The starting design is a 63-residue minibinder modelled against a DUF2384 domain-containing protein from Gammaproteobacteria. All structures and binding effects described here are computed estimates that experiments would have to confirm.

Target sequence: MSGAKRAYRRRLSTLLGTAKGEVRETDRWHDRILAGLDFGAVDNVKAHAALTDAELARLLGMGEATLRRARASRAKLDPATSDRLYRLSKVVAVAEEALEGADNALQWLRRPQPALAGAVPLDLLVTQAGADEVETLLRRIDFGVYT

Starting binder sequence: SKLVRKAKKAAIEIFKQYLVTGSLEELKRLFDDLVKEFPGISREELLQILKNIFNQFGIDPFN

Computed backbone of the complex, before any changes:
């Protein structure tokens, strides 16, 4: 496995926070999502991506009051919410690789992008279709030596 | 040439920084630094290298 793939997997595992903080080759995110991610992962992603609760709630497809109650109870996320958190975390990790740093990725995600017809990348992450557009652009940027 | 490849790599970093900040003022400053870094390549050729990168993403900050 290439070093770039291991770095990406480590970024993703760190963001989504397992109890052990490790990524194993046999672990599938599909299975982790169906089992439900820990709410600790939500707070990890919130802190890392410098999100407000309003933004996070929108990205996870829930109300702010529901988010606050889940945080207070330390509830496991249901699979649908876990999948949205994974979607967000994946794009953040890809952005950090493509733009060579967490601060760069976060600034890029919040600024209207001409290559996305003026859309703000973070706003596109509320749907799978939007997340696919953002990820595709980021991979073009990462591999984009054109001569 | 090896010099041109190094310049293209540096220009890609300038491009990425513009995507991050959207600052034309910063882009101009970083381009001036690029010119100083590669005295063996003309300013005009360095500008064309950078424009070619931007054009691949449909962006033209130089208009």
């Amino acid at each position: 496995m290439s070093g770039a793939k291991r770095a990406y997997r480590r970024r993703l595992s760190t963001l989504l926070g397992t109890a052990k903080g490790e990524v194993r080759e046999t672990d599938r995110w599909h299975d982790r999502i169906l089992a439900g991610l820990d709410f600790g992962a939500v707070d990890n992603v919130k802190a890392h991506a410098a999100l407000t609760d309003a933004e996070l709630a929108r990205l996870l497809g829930m109300g702010e009051a529901t988010l606050r109650r889940a945080r207070a109870s330390r509830a496991k996320l249901d699979p649908a919410t876990s999948d949205r958190l994974y979607r967000l975390s994946k794009v953040v990790a890809v952005a950090e690789e493509a733009l060579e740093g967490a601060d760069n990725a976060l600034q890029w995600l919040r600024r209207p992008q001409p290559a996305l017809a003026g859309a703000v990348p973070l706003d596109l992450l509320v749907t799978q279709a939007g997340a696919d557009e953002v990820e595709t652009l980021l991979r073009r940027i990462d591999f984009g030596v054109y001569t | 040439s090896k010099l041109v490849r190094k310049a293209k790599k540096a220009a890609i970093e300038i491009f990425k920084q513009y995507l991050v900040t959207g600052s034309l003022e910063e882009l101009k400053r970083l381009f001036d630094d690029l010119v100083k870094e590669f005295p063996g390549i003309s300013r005009e050729e360095l500008l064309q290298i950078l424009k070619n990168i931007f054009n691949q993403f449909g962006i033209d900050p130089f208009n």

The binder rests mainly on its first helix, and every partner it touches, numbered from 98 upward, belongs to the target. Along that helix, Ile12 lies against target Val145. Lys16 forms a salt bridge with Glu100, hydrogen-bonds to the Ala98 backbone and touches Ile141, while Glu13 sits near the like charge of Glu100. Leu19 contacts Ile141 and makes backbone hydrogen bonds to Arg111 and Gln113, and Val20 nestles against Leu99, Asn104 and Gln107. From the third helix, Gln56 makes a backbone hydrogen bond to Arg140, and Phe57 covers Leu137, Arg140 and Ile141. Ile59, in the following loop, meets Pro114. This is the initial working design, and each variant is built from and compared with the best design so far.

The variant combining p.Ile12Arg and p.Val20Ile scores level with the working design, which stays in place. Arg12 lies against target Tyr146 instead of Val145, apparently trading one contact for another. Ile20 adds a methyl group but keeps the partners of valine.

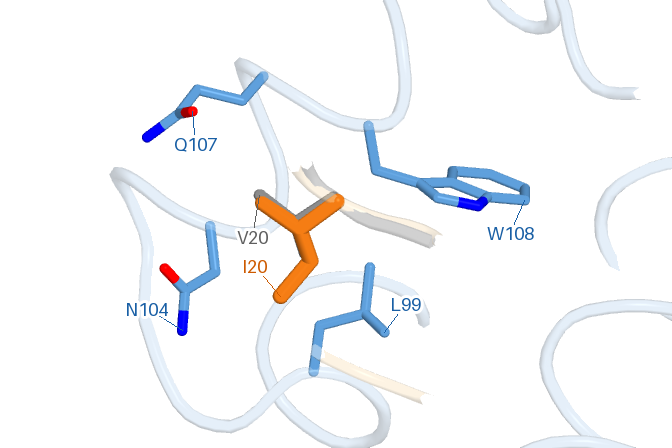
The p.Val20Ile site beside target Leu99, Asn104, Gln107 and Trp108, with the old side chain gray, the new one orange and target residues blue. Only one of the repeated predictions is pictured each time, with dashes for its possible hydrogen bonds; some don't hold up in repeat predictions, and the text doesn't count them.

With p.Gln56Arg and p.Phe57His, the modelled interface deteriorates sharply. No reliable bound arrangement emerges, so explanations must rest on the earlier contacts. Histidine is a more polar cover than phenylalanine for target Leu137 and Ile141, and Arg56 would bring positive charge close to Arg140. Either could be responsible.

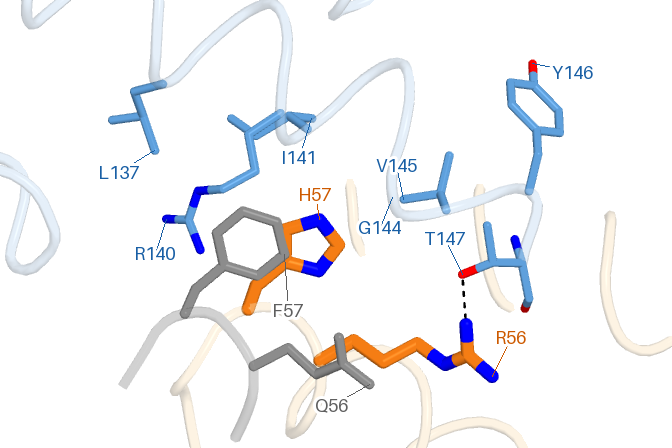
Substitutions p.Gln56Arg and p.Phe57His near target Leu137, Arg140 and Ile141.

Introducing p.Thr21Trp and p.Gly22Pro gives a variant that scores below the working design. Both original residues only graze the target, whereas Trp21 leans on Gln107 and Pro22 on Arg111. However, binder Lys16 loses its contact with Ile141, and Leu19 its backbone bond to Gln113. Added bulk or a stiffer loop may shift the first helix away from more useful contacts.

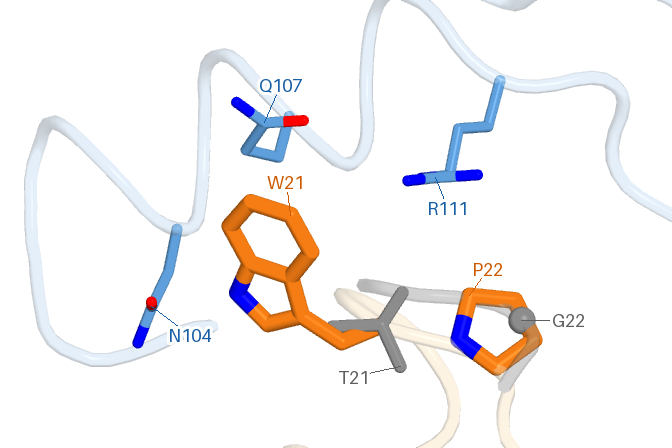
Substitutions p.Thr21Trp and p.Gly22Pro near target Gln107 and Arg111.

A variant carrying p.Glu13Leu and p.Lys16Met is expected to be a much weaker binder, and its placement on the target is uncertain. Leu13 removes a potential repulsion with target Glu100. Methionine, though, lacks the charged amine that lets Lys16 engage both Glu100 and the Ala98 backbone, a loss that plausibly outweighs any relief.

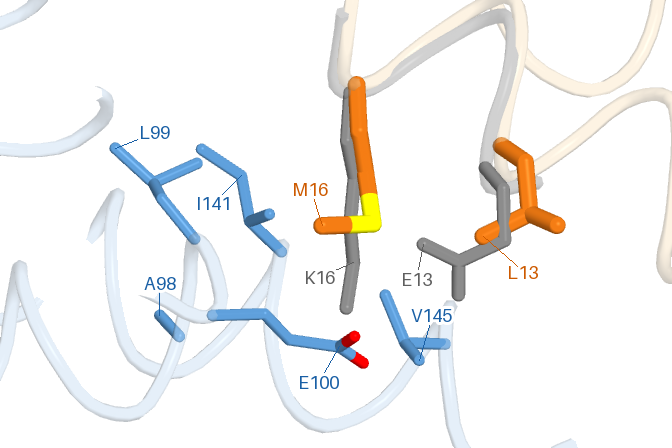
Substitutions p.Glu13Leu and p.Lys16Met near target Ala98, Leu99 and Glu100.

The pair p.Val20Leu and p.Gln56Phe scores far below the working design, with no dependable docking. Leucine branches farther from the backbone than valine and may fit poorly against target Leu99, Asn104 and Gln107. The bond from Gln56 to Arg140 involves the backbone, so it does not readily explain any penalty from phenylalanine.

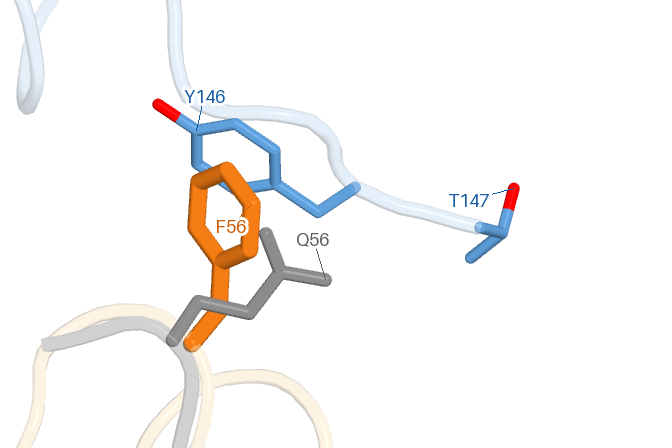
Substitution p.Gln56Phe, laid onto the earlier design's pose, with target Tyr146 and Thr147.

Together, p.Lys8Ala and p.Ile12Met leave the modelled interface about as good as before and are not retained. Neither lysine nor alanine at position 8 holds a steady contact. The flexible Met12 exchanges target Val145 for Ile141 and Gly144, suggesting that this area accepts more than one kind of packing.

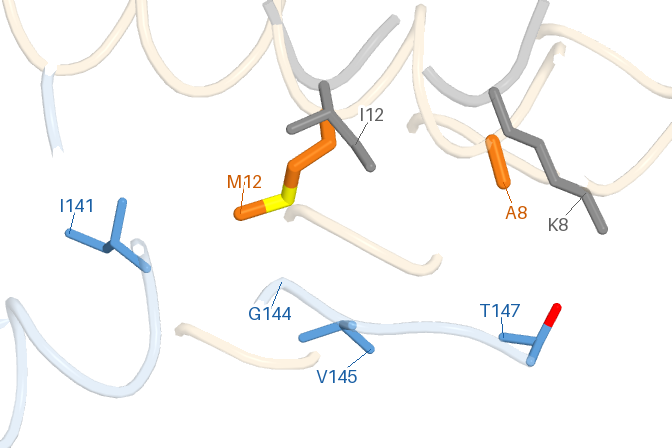
Substitutions p.Lys8Ala and p.Ile12Met near target Ile141, Gly144, Val145 and Thr147.

Under p.Leu19Phe and p.Phe57Tyr, the modelled interface deteriorates severely, and the binder has no well-defined position. Both original side chains touch target Ile141. A ring at 19 may crowd that shared surface, while the hydroxyl of Tyr57 may be buried without a partner.

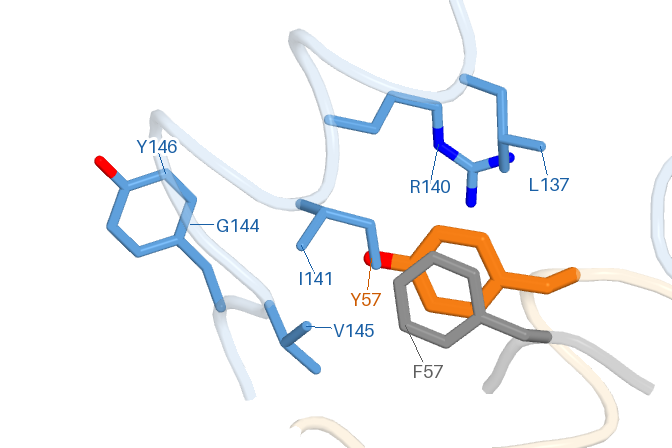
Substitution p.Phe57Tyr near target Leu137, Arg140 and Ile141.

Combining p.Phe57Asn with p.Ile59Lys yields what is expected to be a far weaker binder. No trustworthy complex is predicted. The hydrophobic groups that covered target Leu137, Ile141 and Pro114 give way to a small amide and a charged chain, probably sacrificing much of the nonpolar burial on this side.

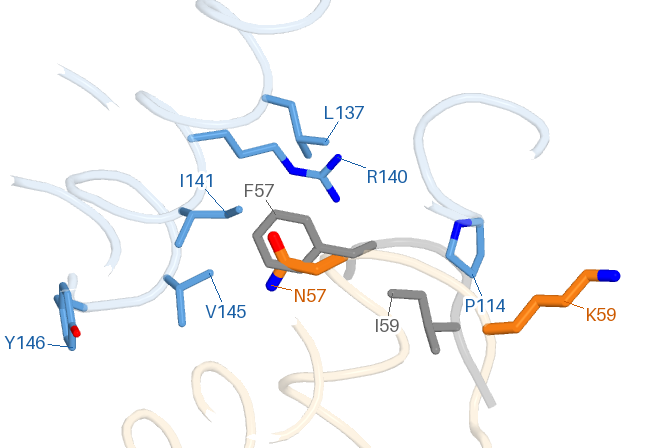
Substitutions p.Phe57Asn and p.Ile59Lys near target Pro114, Leu137, Arg140 and Ile141.

The variant with p.Glu13Gln and p.Leu19Tyr scores far below the working design and cannot be placed with confidence. Gln13 neutralizes the charge near target Glu100 with little change in shape. Suspicion therefore falls more on Tyr19, whose ring could disturb the close approach needed for backbone bonds to Arg111 and Gln113.

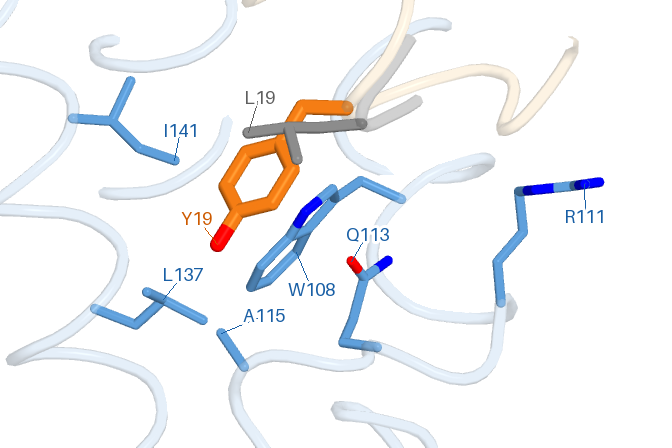
Substitution p.Leu19Tyr among target Trp108, Arg111, Gln113 and Ile141.

When p.Lys16Tyr accompanies p.Gln17Asn, the modelled interface deteriorates greatly, leaving the binding geometry unresolved. Gln17 only brushes target Asn104, whereas Lys16 has several partners. Tyrosine, like methionine, cannot form the salt bridge to Glu100, which again points toward a need for the positive charge.

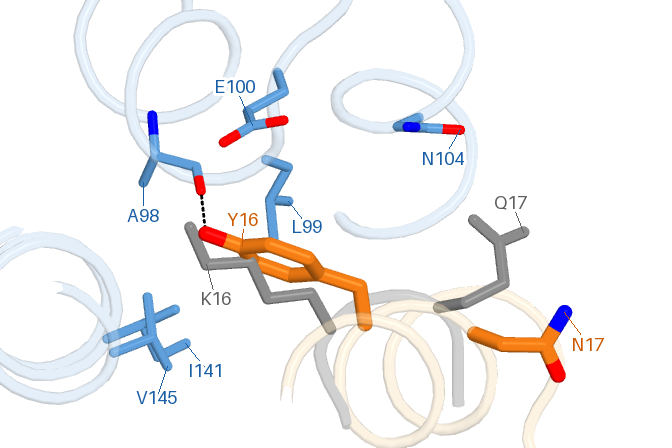
Substitutions p.Lys16Tyr and p.Gln17Asn near target Ala98, Glu100 and Asn104.

Pairing p.Leu19Phe with p.Phe57Asn produces a variant expected to be a much weaker binder. It too lacks a credible docked structure. A ring at 19 evidently does not make up for removing the one at 57, although both border target Ile141, and their individual costs cannot be separated.

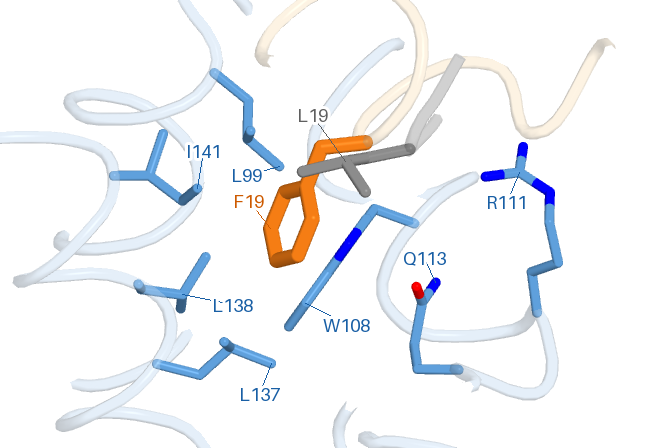
Substitution p.Leu19Phe among target Leu99, Trp108, Leu137 and Ile141.

With p.Ile12Tyr and p.Val20Ile, the modelled interface improves, and both substitutions enter the working design. Where Ile12 touched target Val145, Tyr12 lies over Gly144 and hydrogen-bonds to the Ile141 backbone. Glycine leaves the main chain exposed, which suits a flat ring bearing a hydroxyl. Ile20 keeps the same partners as valine and brought no net gain alongside Arg12, so tyrosine is the likelier contributor, though it is not tested alone.

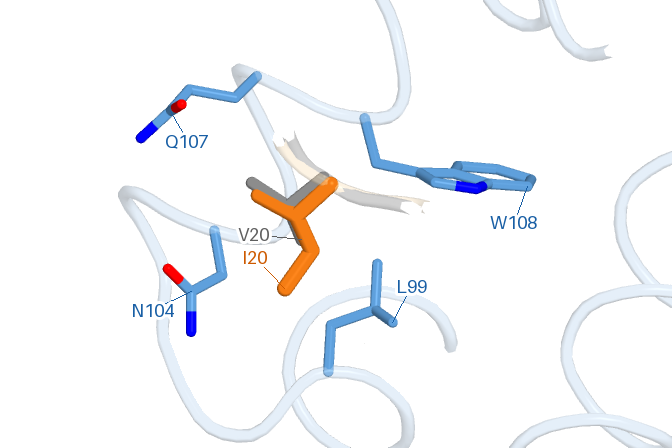
Substitution p.Val20Ile against target Leu99, Asn104, Gln107 and Trp108.

Adding p.Tyr18Trp and p.Ile20Glu gives a variant that scores far below this new working design, without a convincing bound position. Glu20 would press a charge against target Leu99, where a hydrocarbon chain sat. Tyr18 makes a backbone hydrogen bond to Arg111, which the larger tryptophan might also unsettle.

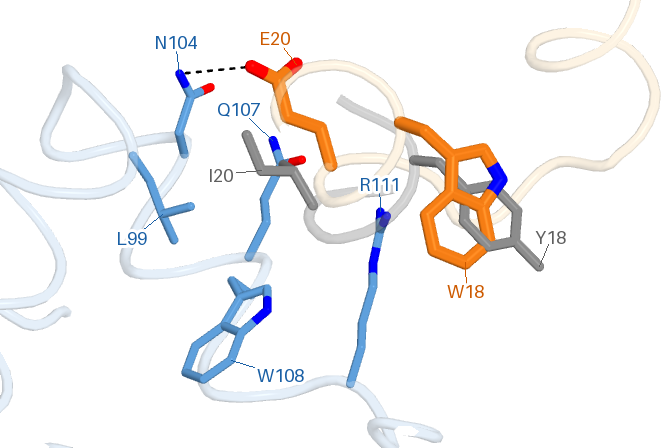
Substitutions p.Tyr18Trp and p.Ile20Glu near target Leu99, Gln107 and Arg111.

The combination of p.Tyr12Thr and p.Leu19Val is expected to be a far weaker binder. Thr12 touches target Val145 but loses the bond to Ile141 and the contact with Gly144. Val19 meets Trp108 instead of Ile141 and keeps its backbone bond to Gln113, but not to Arg111. Binder Phe57 gains a contact with Val145, apparently too little to offset two shorter side chains withdrawing from Ile141.

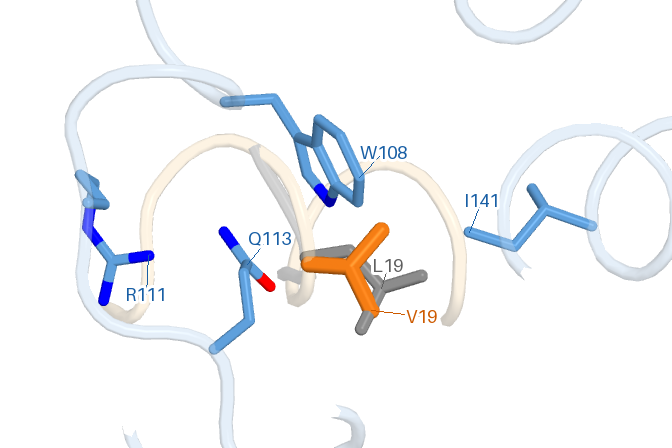
Substitution p.Leu19Val near target Trp108, Arg111, Gln113 and Ile141.

For p.Leu19Thr with p.Ile20Val, the modelled interface neither improves nor deteriorates appreciably, and the working design stands. Thr19 gives up target Ile141 but preserves both backbone bonds and adds a hydrogen bond to Trp108. Although similar to valine in size, threonine has a hydroxyl that may compensate for the lost packing. Val20 retains the partners of isoleucine.

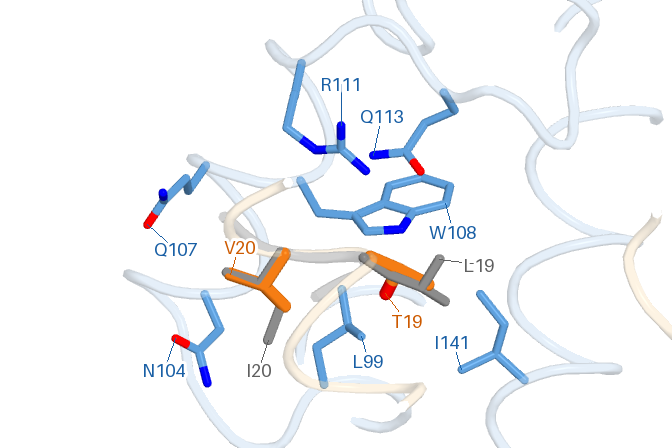
Substitutions p.Leu19Thr and p.Ile20Val near target Leu99, Gln107, Trp108 and Ile141.

The variant bearing p.Lys8Arg and p.Leu30Lys scores above the working design and replaces it. Lys8 had no stable partner, but Arg8 lies against target Thr147 and hydrogen-bonds both to it and to the Gly144 backbone. Its broad guanidinium group can donate bonds in several directions, which probably suits the end of this target helix. Binder Tyr12 also gains contact with Val145. Position 30, in the second helix, makes no steady target contact with either residue, so the contacts favor Arg8 as the explanation without excluding an indirect effect of Lys30.

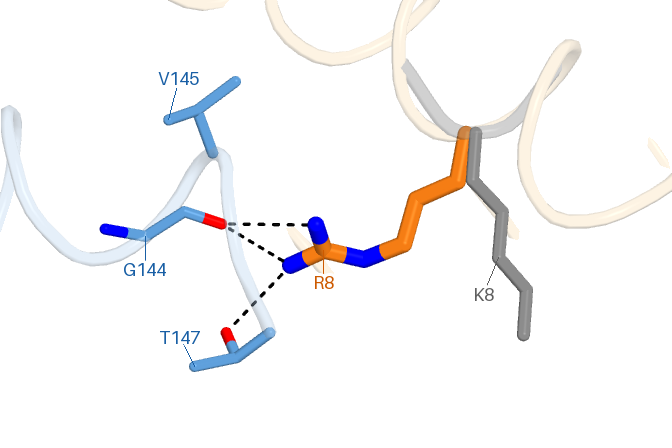
Substitution p.Lys8Arg beside target Gly144, Val145 and Thr147.

This last variant is the best overall, carrying p.Lys8Arg, p.Ile12Tyr, p.Val20Ile and p.Leu30Lys. It scores far above the starting design, and its interface is predicted with confidence.

Final binder sequence: SKLVRKARKAAYEIFKQYLITGSLEELKRKFDDLVKEFPGISREELLQILKNIFNQFGIDPFN

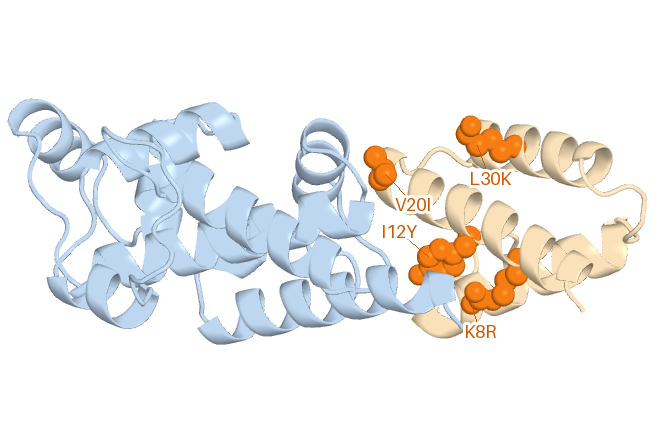
The whole final complex, with the target pale blue, the binder pale orange and side chains that differ from the start as orange spheres.

Against this target, the predictions favor a hydrophobic center around Ile141, bordered by well-placed polar bonds. On the binder's first helix, they favor arginine at 8 for target Gly144 and Thr147, tyrosine at 12 for the Ile141 backbone, and lysine at 16 for Ala98 and Glu100. Position 19 suits leucine, or threonine bonded to Trp108, and position 20 suits valine or isoleucine against Leu99. Phenylalanine at 57 and isoleucine at 59 cover Leu137, Ile141 and Pro114, with Gln56 kept beside Arg140.

Because substitutions come in pairs, the cautions are inferences. The predictions disfavor removing the charge at 16, aromatic rings at 19, leucine or glutamate at 20, more polar residues at 57 and 59, and shortening 12 and 19 together. They also disfavor bulk and rigidity at 21 and 22, where new contacts come at the expense of established ones.